The target is ribonuclease P protein component 2: MDKPRTLPPTLREKHRYIVFEIISEEPIEYEEFSKSVWLACLSFLGELKTSESEIKIIKNLFNPRTQQGVIRCRNDATEHVRAALSFITKIGEKNVIIKVLGITGTISSAKRKYLGFTDLSNFERLGEEE

The starting nanobody, numbered sequentially along its chain, is: QVQLQESGGGLVQAGGSLRLSCAASGRISGIKQMGWYRQAPGKERELVATILSTGYTNYADSVRGRFTIARDNAKNTVYLQMNSLNPEDTAVYYCNALARYGGGLAYRDYWGQGTQVTVSS

Predicted complex (target, then binder):
Amino acid sequence: MDKPRTLPPTLREKHRYIVFEIISEEPIEYEEFSKSVWLACLSFLGELKTSESEIKIIKNLFNPRTQQGVIRCRNDATEHVRAALSFITKIGEKNVIIKVLGITGTISSAKRKYLGFTDLSNFERLGEEE
Amino acid sequence: QVQLQESGGGLVQAGGSLRLSCAASGRISGIKQMGWYRQAPGKERELVATILSTGYTNYADSVRGRFTIARDNAKNTVYLQMNSLNPEDTAVYYCNALARYGGGLAYRDYWGQGTQVTVSS
Repeated sequence: MDKPRTLPPTLREKHRYIVFEIISEEPIEYEEFSKSVWLACLSFLGELKTSESEIKIIKNLFNPRTQQGVIRCRNDATEHVRAALSFITKIGEKNVIIKVLGITGTISSAKRKYLGFTDLSNFERLGEEE
Repeated sequence: QVQLQESGGGLVQAGGSLRLSCAASGRISGIKQMGWYRQAPGKERELVATILSTGYTNYADSVRGRFTIARDNAKNTVYLQMNSLNPEDTAVYYCNALARYGGGLAYRDYWGQGTQVTVSS
């Protein structure tokens, strides 16, 4: 179809980062969680909308001890993905609640605010982050 | 601040038993996990056992079947029952808690100062 013009740079920020914590009686493995998220998104949104949402469950930000992590999606899919997460009540035989801790515009903000990533003094002393 | 107070270490003969205790105190808004680690001279600190607030436990292979971790959620206290001790269990044992302090948003690790366990032949 036609593409009459590009959006201004400030309106082209395309992704959001949903910070989550898994509340469960037993720890959930990343692969189990990832599969459940994909199935919930497909079930709730359908195949086309899920594909358009550009969803990525970021593996290297998943912490098995805290059960916290980050899901990237498009900025316009954030509420749809949050809704799909709220329908996940079991993973395998384990009862779960997926708690959304917050939504950020960058991974750096997600790490600092929610994930217990290094305090600012570590960043300043090391001088090498991101 | 979160403080961890350990007790129960000491000298014991091989085959004997000890029970370690650790109480967490301070402005704690939540504890995800508590546990015990140990460090023998010249070695790196290693996991011994962990317990989630839900009661789910995990043990190092070297202690499975001999050590039991338990938790009193009401008291924010964790215990390590150590049976059938042998000289290889000699180490400083450290309590750990993965917890939120006050109104903080993230979990952090807190450590006790350590308690010596010495197993003699």

Every structure here, and every gain, loss or tie, is a computed estimate rather than a measurement.

The first step is p.Tyr56Glu, in the binder's CDR2, where the tyrosine rests against the target's Glu26 and Pro27. Association is predicted to be strongly disfavored relative to the starting design. The variant has no reliable pose, plausibly because it trades a broad ring for a negative charge beside an acidic loop.

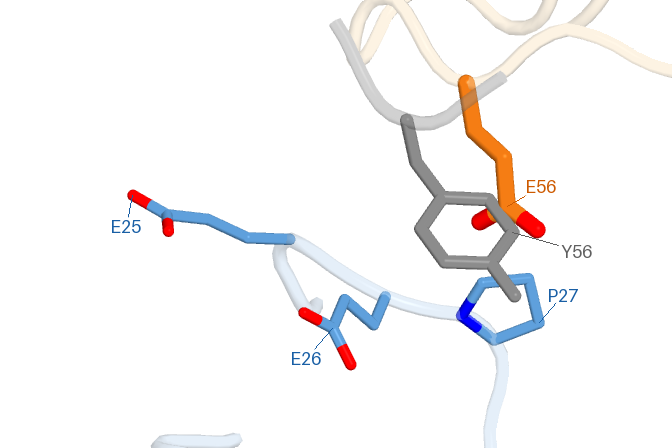
The p.Tyr56Glu swap, with the old side chain gray, the new one orange, and target Glu25, Glu26 and Pro27 blue. Dashes in these pictures mark polar contacts in a single prediction; the description keeps to bonds found in a majority of the models.

In CDR3, p.Tyr107Gln replaces a tyrosine that hydrogen-bonds to target Glu21 and lies against Glu21, Thr66 and Gln68. Predicted binding worsens. Glutamine keeps only the Thr66 contact, suggesting that it lacks the reach and breadth to span this patch.

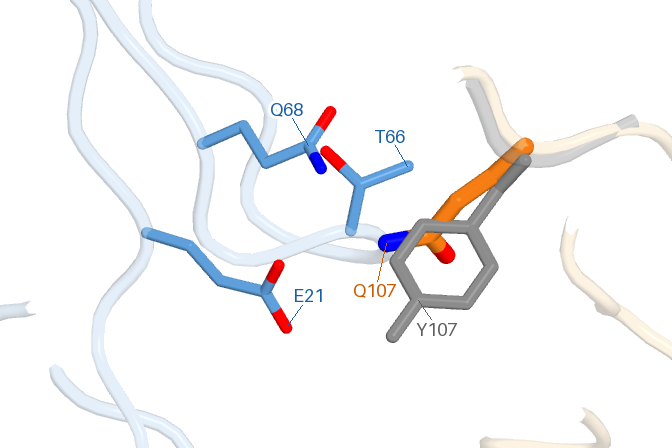
The p.Tyr107Gln swap beside target Glu21, Thr66 and Gln68.

Also in CDR3, p.Leu105Tyr changes a leucine that touches Tyr114 on a target helix. The swap likely favors complex formation, and this design becomes the current lead. The new tyrosine still meets Tyr114 and adds a backbone hydrogen bond to target Gln68. Binder Ala106 now touches target Leu115, while binder Arg100 comes near the target's similarly charged Lys99. A better-seated loop may outweigh that repulsion.

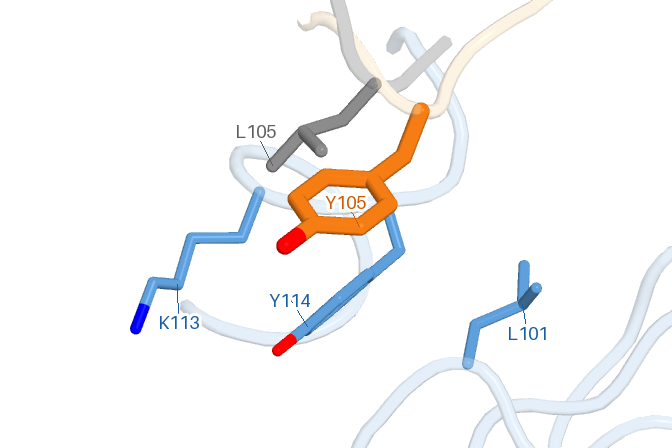
The p.Leu105Tyr swap with target Leu101, Lys113 and Tyr114.

Next, p.Asp109Gly removes the CDR3 aspartate that forms a salt bridge with target Arg65. Per the model, this probably lowers affinity sharply against the current lead. No dependable pose emerges, and losing the charge pair is the likely cause.

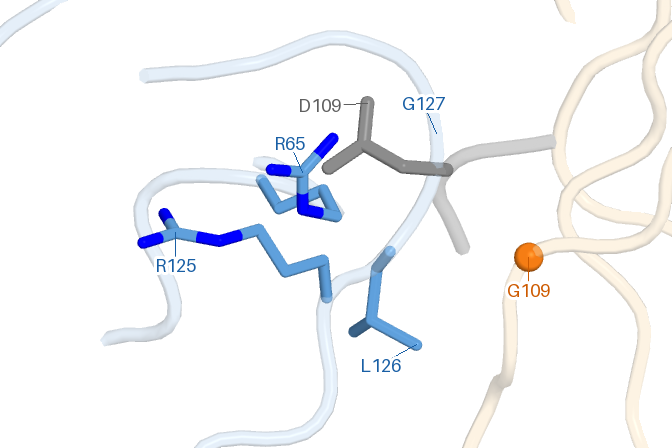
The p.Asp109Gly swap with target Arg65, Arg125, Leu126 and Gly127.

Back in CDR2, p.Leu52Lys alters a leucine that sits against target Pro27. With lysine introduced, predicted affinity falls steeply. Lysine still touches Pro27, so the contacts do not explain the drop, though partly burying a charge could be costly.

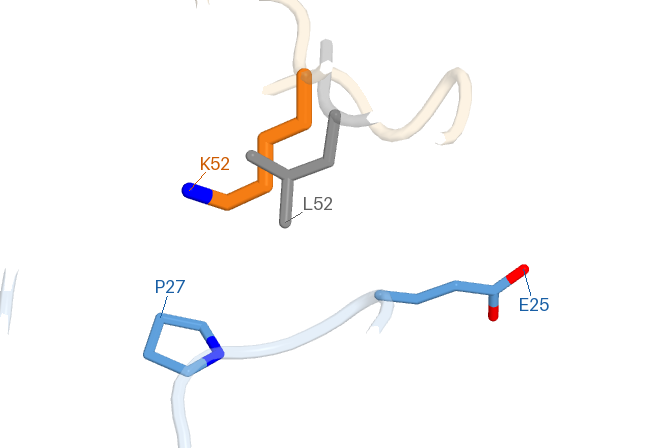
The p.Leu52Lys swap near target Glu25 and Pro27.

The p.Tyr105Asn step replaces the binder's acquired tyrosine, with its contact to target Tyr114 and backbone hydrogen bond to Gln68. The binder is now expected to bind far less readily. Asparagine only grazes target Gln68, Lys113 and Tyr114, and binder Ala106 leaves target Leu115. A small polar group seems unable to cover this surface.

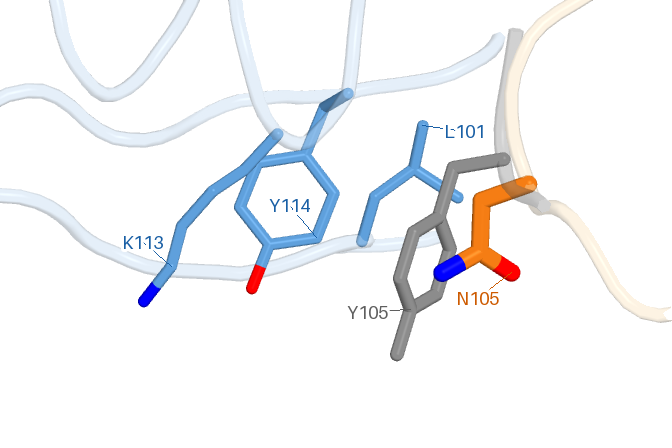
The p.Tyr105Asn swap with target Leu101, Lys113 and Tyr114.

With p.Tyr56Gln, a neutral amide replaces the CDR2 ring lying on target Glu26 and Pro27. Modelled association is disfavored relative to the current lead. Glutamine hardly reaches either residue, and Lys32 in the binder's CDR1 loses its hydrogen bond to the target's Ile22 backbone and its contact with Gln67. Losing the ring appears costly even without an added negative charge.

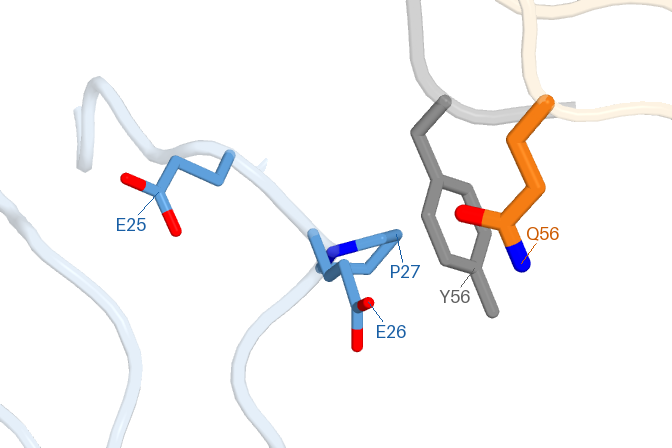
The p.Tyr56Gln swap beside target Glu25, Glu26 and Pro27.

In CDR3, p.Leu98Asp puts an acid where leucine nestles against target Arg65 and Thr66. Computed binding worsens greatly, and the complex has no trustworthy pose. An acid near arginine sounds attractive, but this position probably needs leucine's nonpolar bulk more than a charge.

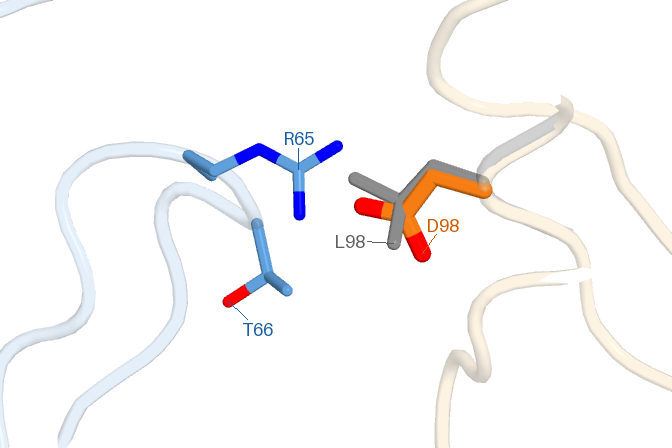
The p.Leu98Asp variant laid onto the current lead's pose, with target Arg65 and Thr66.

The p.Tyr56Arg swap brings a positive charge to the binder position whose ring covers target Glu26 and Pro27. It likely disfavors complex formation. Arginine touches Glu26 and forms a salt bridge with it, but gives up Pro27. The charge pair apparently cannot repay the loss of an aromatic face against proline.

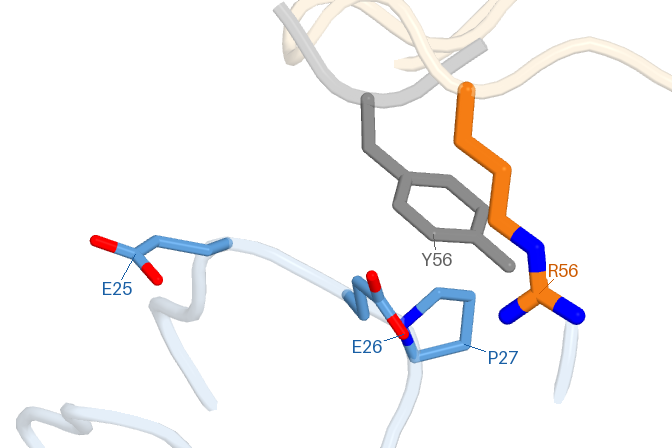
The p.Tyr56Arg swap beside target Glu25, Glu26 and Pro27.

Next comes p.Tyr105Val, at the CDR3 tyrosine that meets target Tyr114 and has a backbone hydrogen bond to Gln68. Per the model, it probably lowers affinity. Valine keeps the Tyr114 contact, but the hydrogen bond goes, as does the contact between binder Ala106 and target Leu115. Being hydrophobic seems insufficient here without a larger side chain.

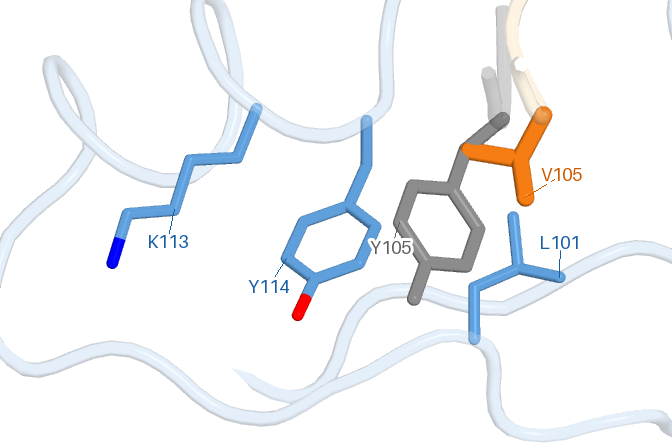
The p.Tyr105Val swap with target Leu101, Lys113 and Tyr114.

The p.Asp109Phe step exchanges the binder's salt bridge partner for target Arg65 for an aromatic ring. Predicted affinity falls a long way, with no convincing pose. Rings can stack on arginine, but here that seems a poor substitute for an opposite charge.

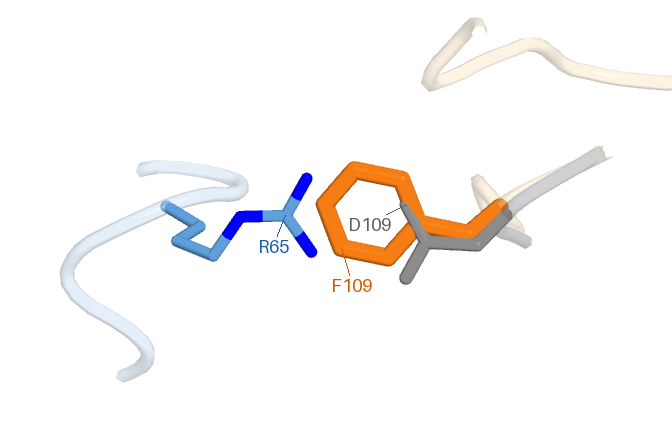
The p.Asp109Phe variant laid onto the current lead's pose, with target Arg65.

With p.Leu98Tyr, the CDR3 leucine against target Arg65 and Thr66 gives way to something larger. The binder is expected to bind less readily. Tyrosine retains both contacts, yet binder Ala106 loses target Leu115, so the extra bulk may nudge the rest of the loop out of place.

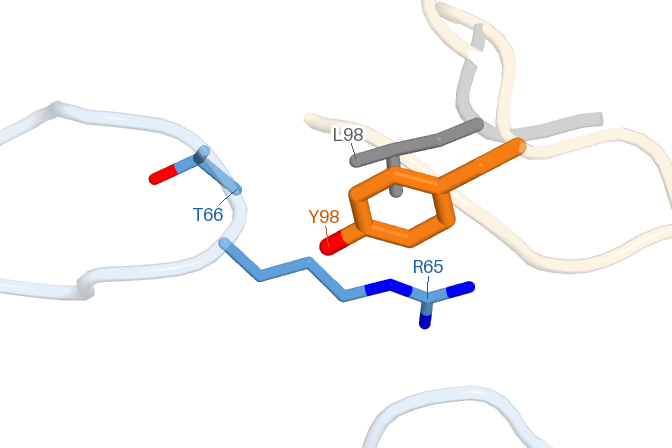
The p.Leu98Tyr swap beside target Arg65 and Thr66.

The p.Arg108Pro swap changes a CDR3 arginine that has no consistent target contact. Predicted association is on par with the current lead, and the swap is not kept. Proline finds no lasting partner either. Binder Asn96 gains a hydrogen bond to target Arg65, and binder Arg100 moves clear of target Lys99, while the binder's Leu98 and Tyr107 lose packing against target Thr66 and Glu21, respectively. These changes may roughly cancel.

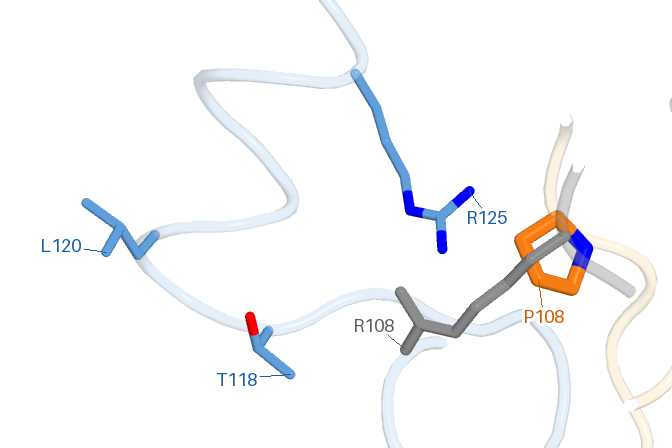
The p.Arg108Pro swap with target Thr118, Leu120 and Arg125.

Next door, p.Asp109Tyr places a hydroxyl-bearing ring where the binder's aspartate pairs with target Arg65. Modelled binding worsens severely, and no pose can be assigned with confidence. As with glycine and phenylalanine, the missing negative charge is the simplest explanation.

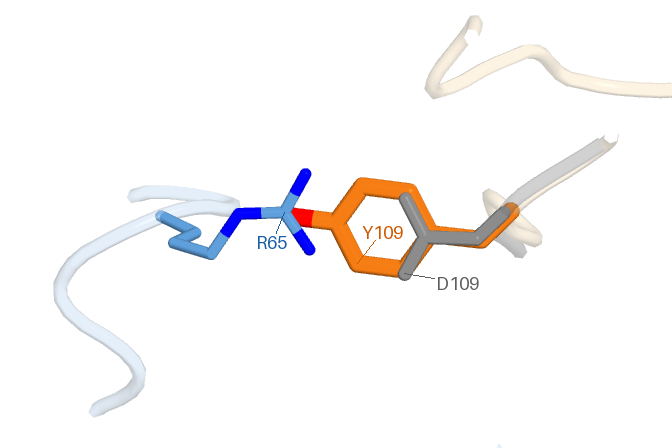
The p.Asp109Tyr variant laid onto the current lead's pose, with target Arg65.

In CDR2, p.Tyr56Asn shortens the side chain resting on target Glu26 and Pro27. This likely disfavors complex formation. Asparagine merely brushes Glu26, while binder Lys32 loses target Gln67 and binder Leu98 loses target Thr66. The result again points to the value of a ring that reaches Pro27.

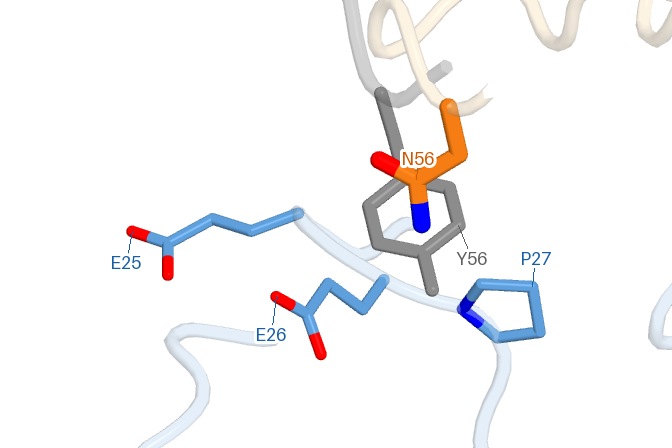
The p.Tyr56Asn swap beside target Glu25, Glu26 and Pro27.

The p.Thr54Ser step trims a methyl group from a CDR2 threonine that touches target Glu25 and hydrogen-bonds to its backbone. Per the model, this probably boosts affinity, and Ser54 joins Tyr105 in the current lead. Serine makes the same contacts, so they do not explain the gain. Perhaps the smaller residue fits against the loop more easily.

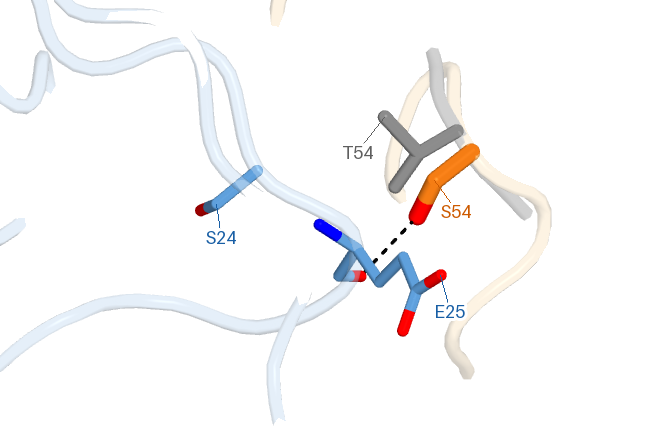
The p.Thr54Ser swap near target Ser24 and Glu25.

With p.Tyr107Thr, a short alcohol replaces the CDR3 ring that spans target Glu21, Thr66 and Gln68 and hydrogen-bonds to Glu21. Computed affinity falls sharply, leaving no reliable pose. Threonine has a hydroxyl too, but presumably holds it too close to the backbone to do the same job.

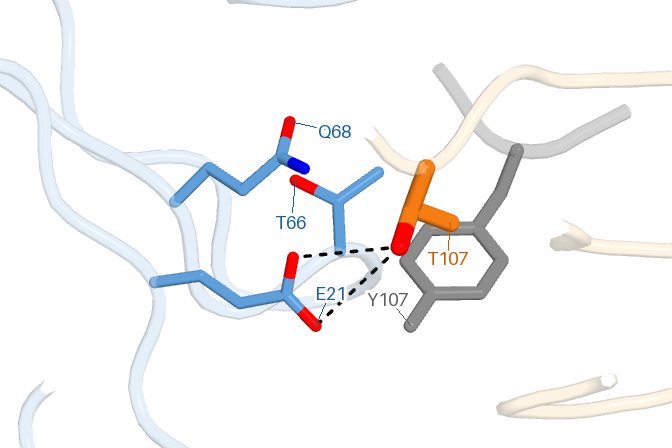
The p.Tyr107Thr swap beside target Glu21, Thr66 and Gln68.

The p.Leu52Trp swap sets a large double ring in place of the CDR2 leucine touching target Pro27. The binder is now predicted to bind more readily, and the swap is kept. The pose shifts, with tryptophan lying across target Glu25, Glu26, Pro27 and Gln67. Binder Lys32 loses its hydrogen bonds to the backbone of target Ile22 and Thr66, but the wider packing seems to more than compensate.

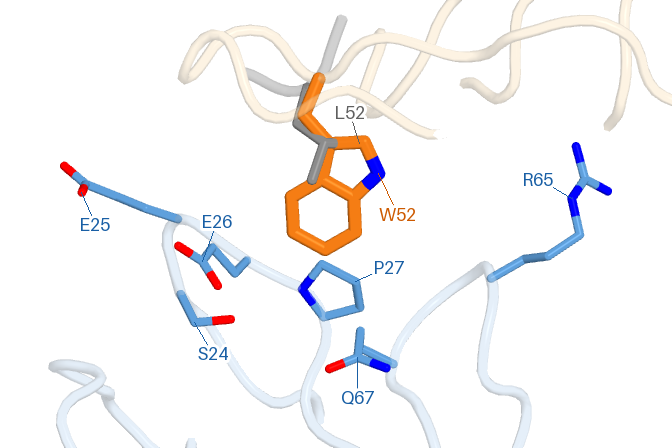
The p.Leu52Trp swap with target Ser24, Glu25, Glu26, Pro27, Arg65 and Gln67.

The best design overall carries p.Leu52Trp, p.Thr54Ser and p.Leu105Tyr. It is predicted to bind far better than the starting nanobody, with a confidently modelled interface. Its sequence is: QVQLQESGGGLVQAGGSLRLSCAASGRISGIKQMGWYRQAPGKERELVATIWSSGYTNYADSVRGRFTIARDNAKNTVYLQMNSLNPEDTAVYYCNALARYGGGYAYRDYWGQGTQVTVSS

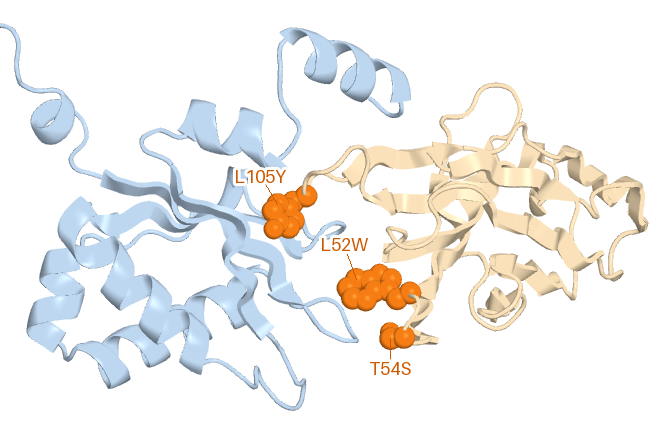
The final complex, with the target pale blue, the binder pale orange, and the side chains changed from the start as orange spheres.

Against this target, the predictions favor broad aromatic side chains together with well-placed charges. On the target loop from Glu25 to Pro27, that means rings at binder positions 52 and 56, with a small serine at 54 bonding to the backbone. Although the loop is acidic, neither lysine at 52 nor arginine at 56 helps, and glutamate or an amide at 56 also does worse.

In CDR3, the predictions favor Tyr105 against target Lys99, Leu101 and Tyr114, and Tyr107 across target Glu21, Thr66 and Gln68. Smaller replacements lose ground at both. Around target Arg65, they favor leucine at binder position 98 over an acid or a bulkier ring, and strongly favor keeping the salt bridge from binder Asp109.

The final model also pairs binder Lys32 and Arg100 with target Glu21, and binder Arg108 with target Glu128. The first two are never swapped, and proline is tolerated at 108 in an earlier design lacking that bridge, so their worth is less certain. The clearest things to avoid are removing the acid at 109, putting lysine at 52 or aspartate at 98, and trading the interface tyrosines for small polar or charged side chains.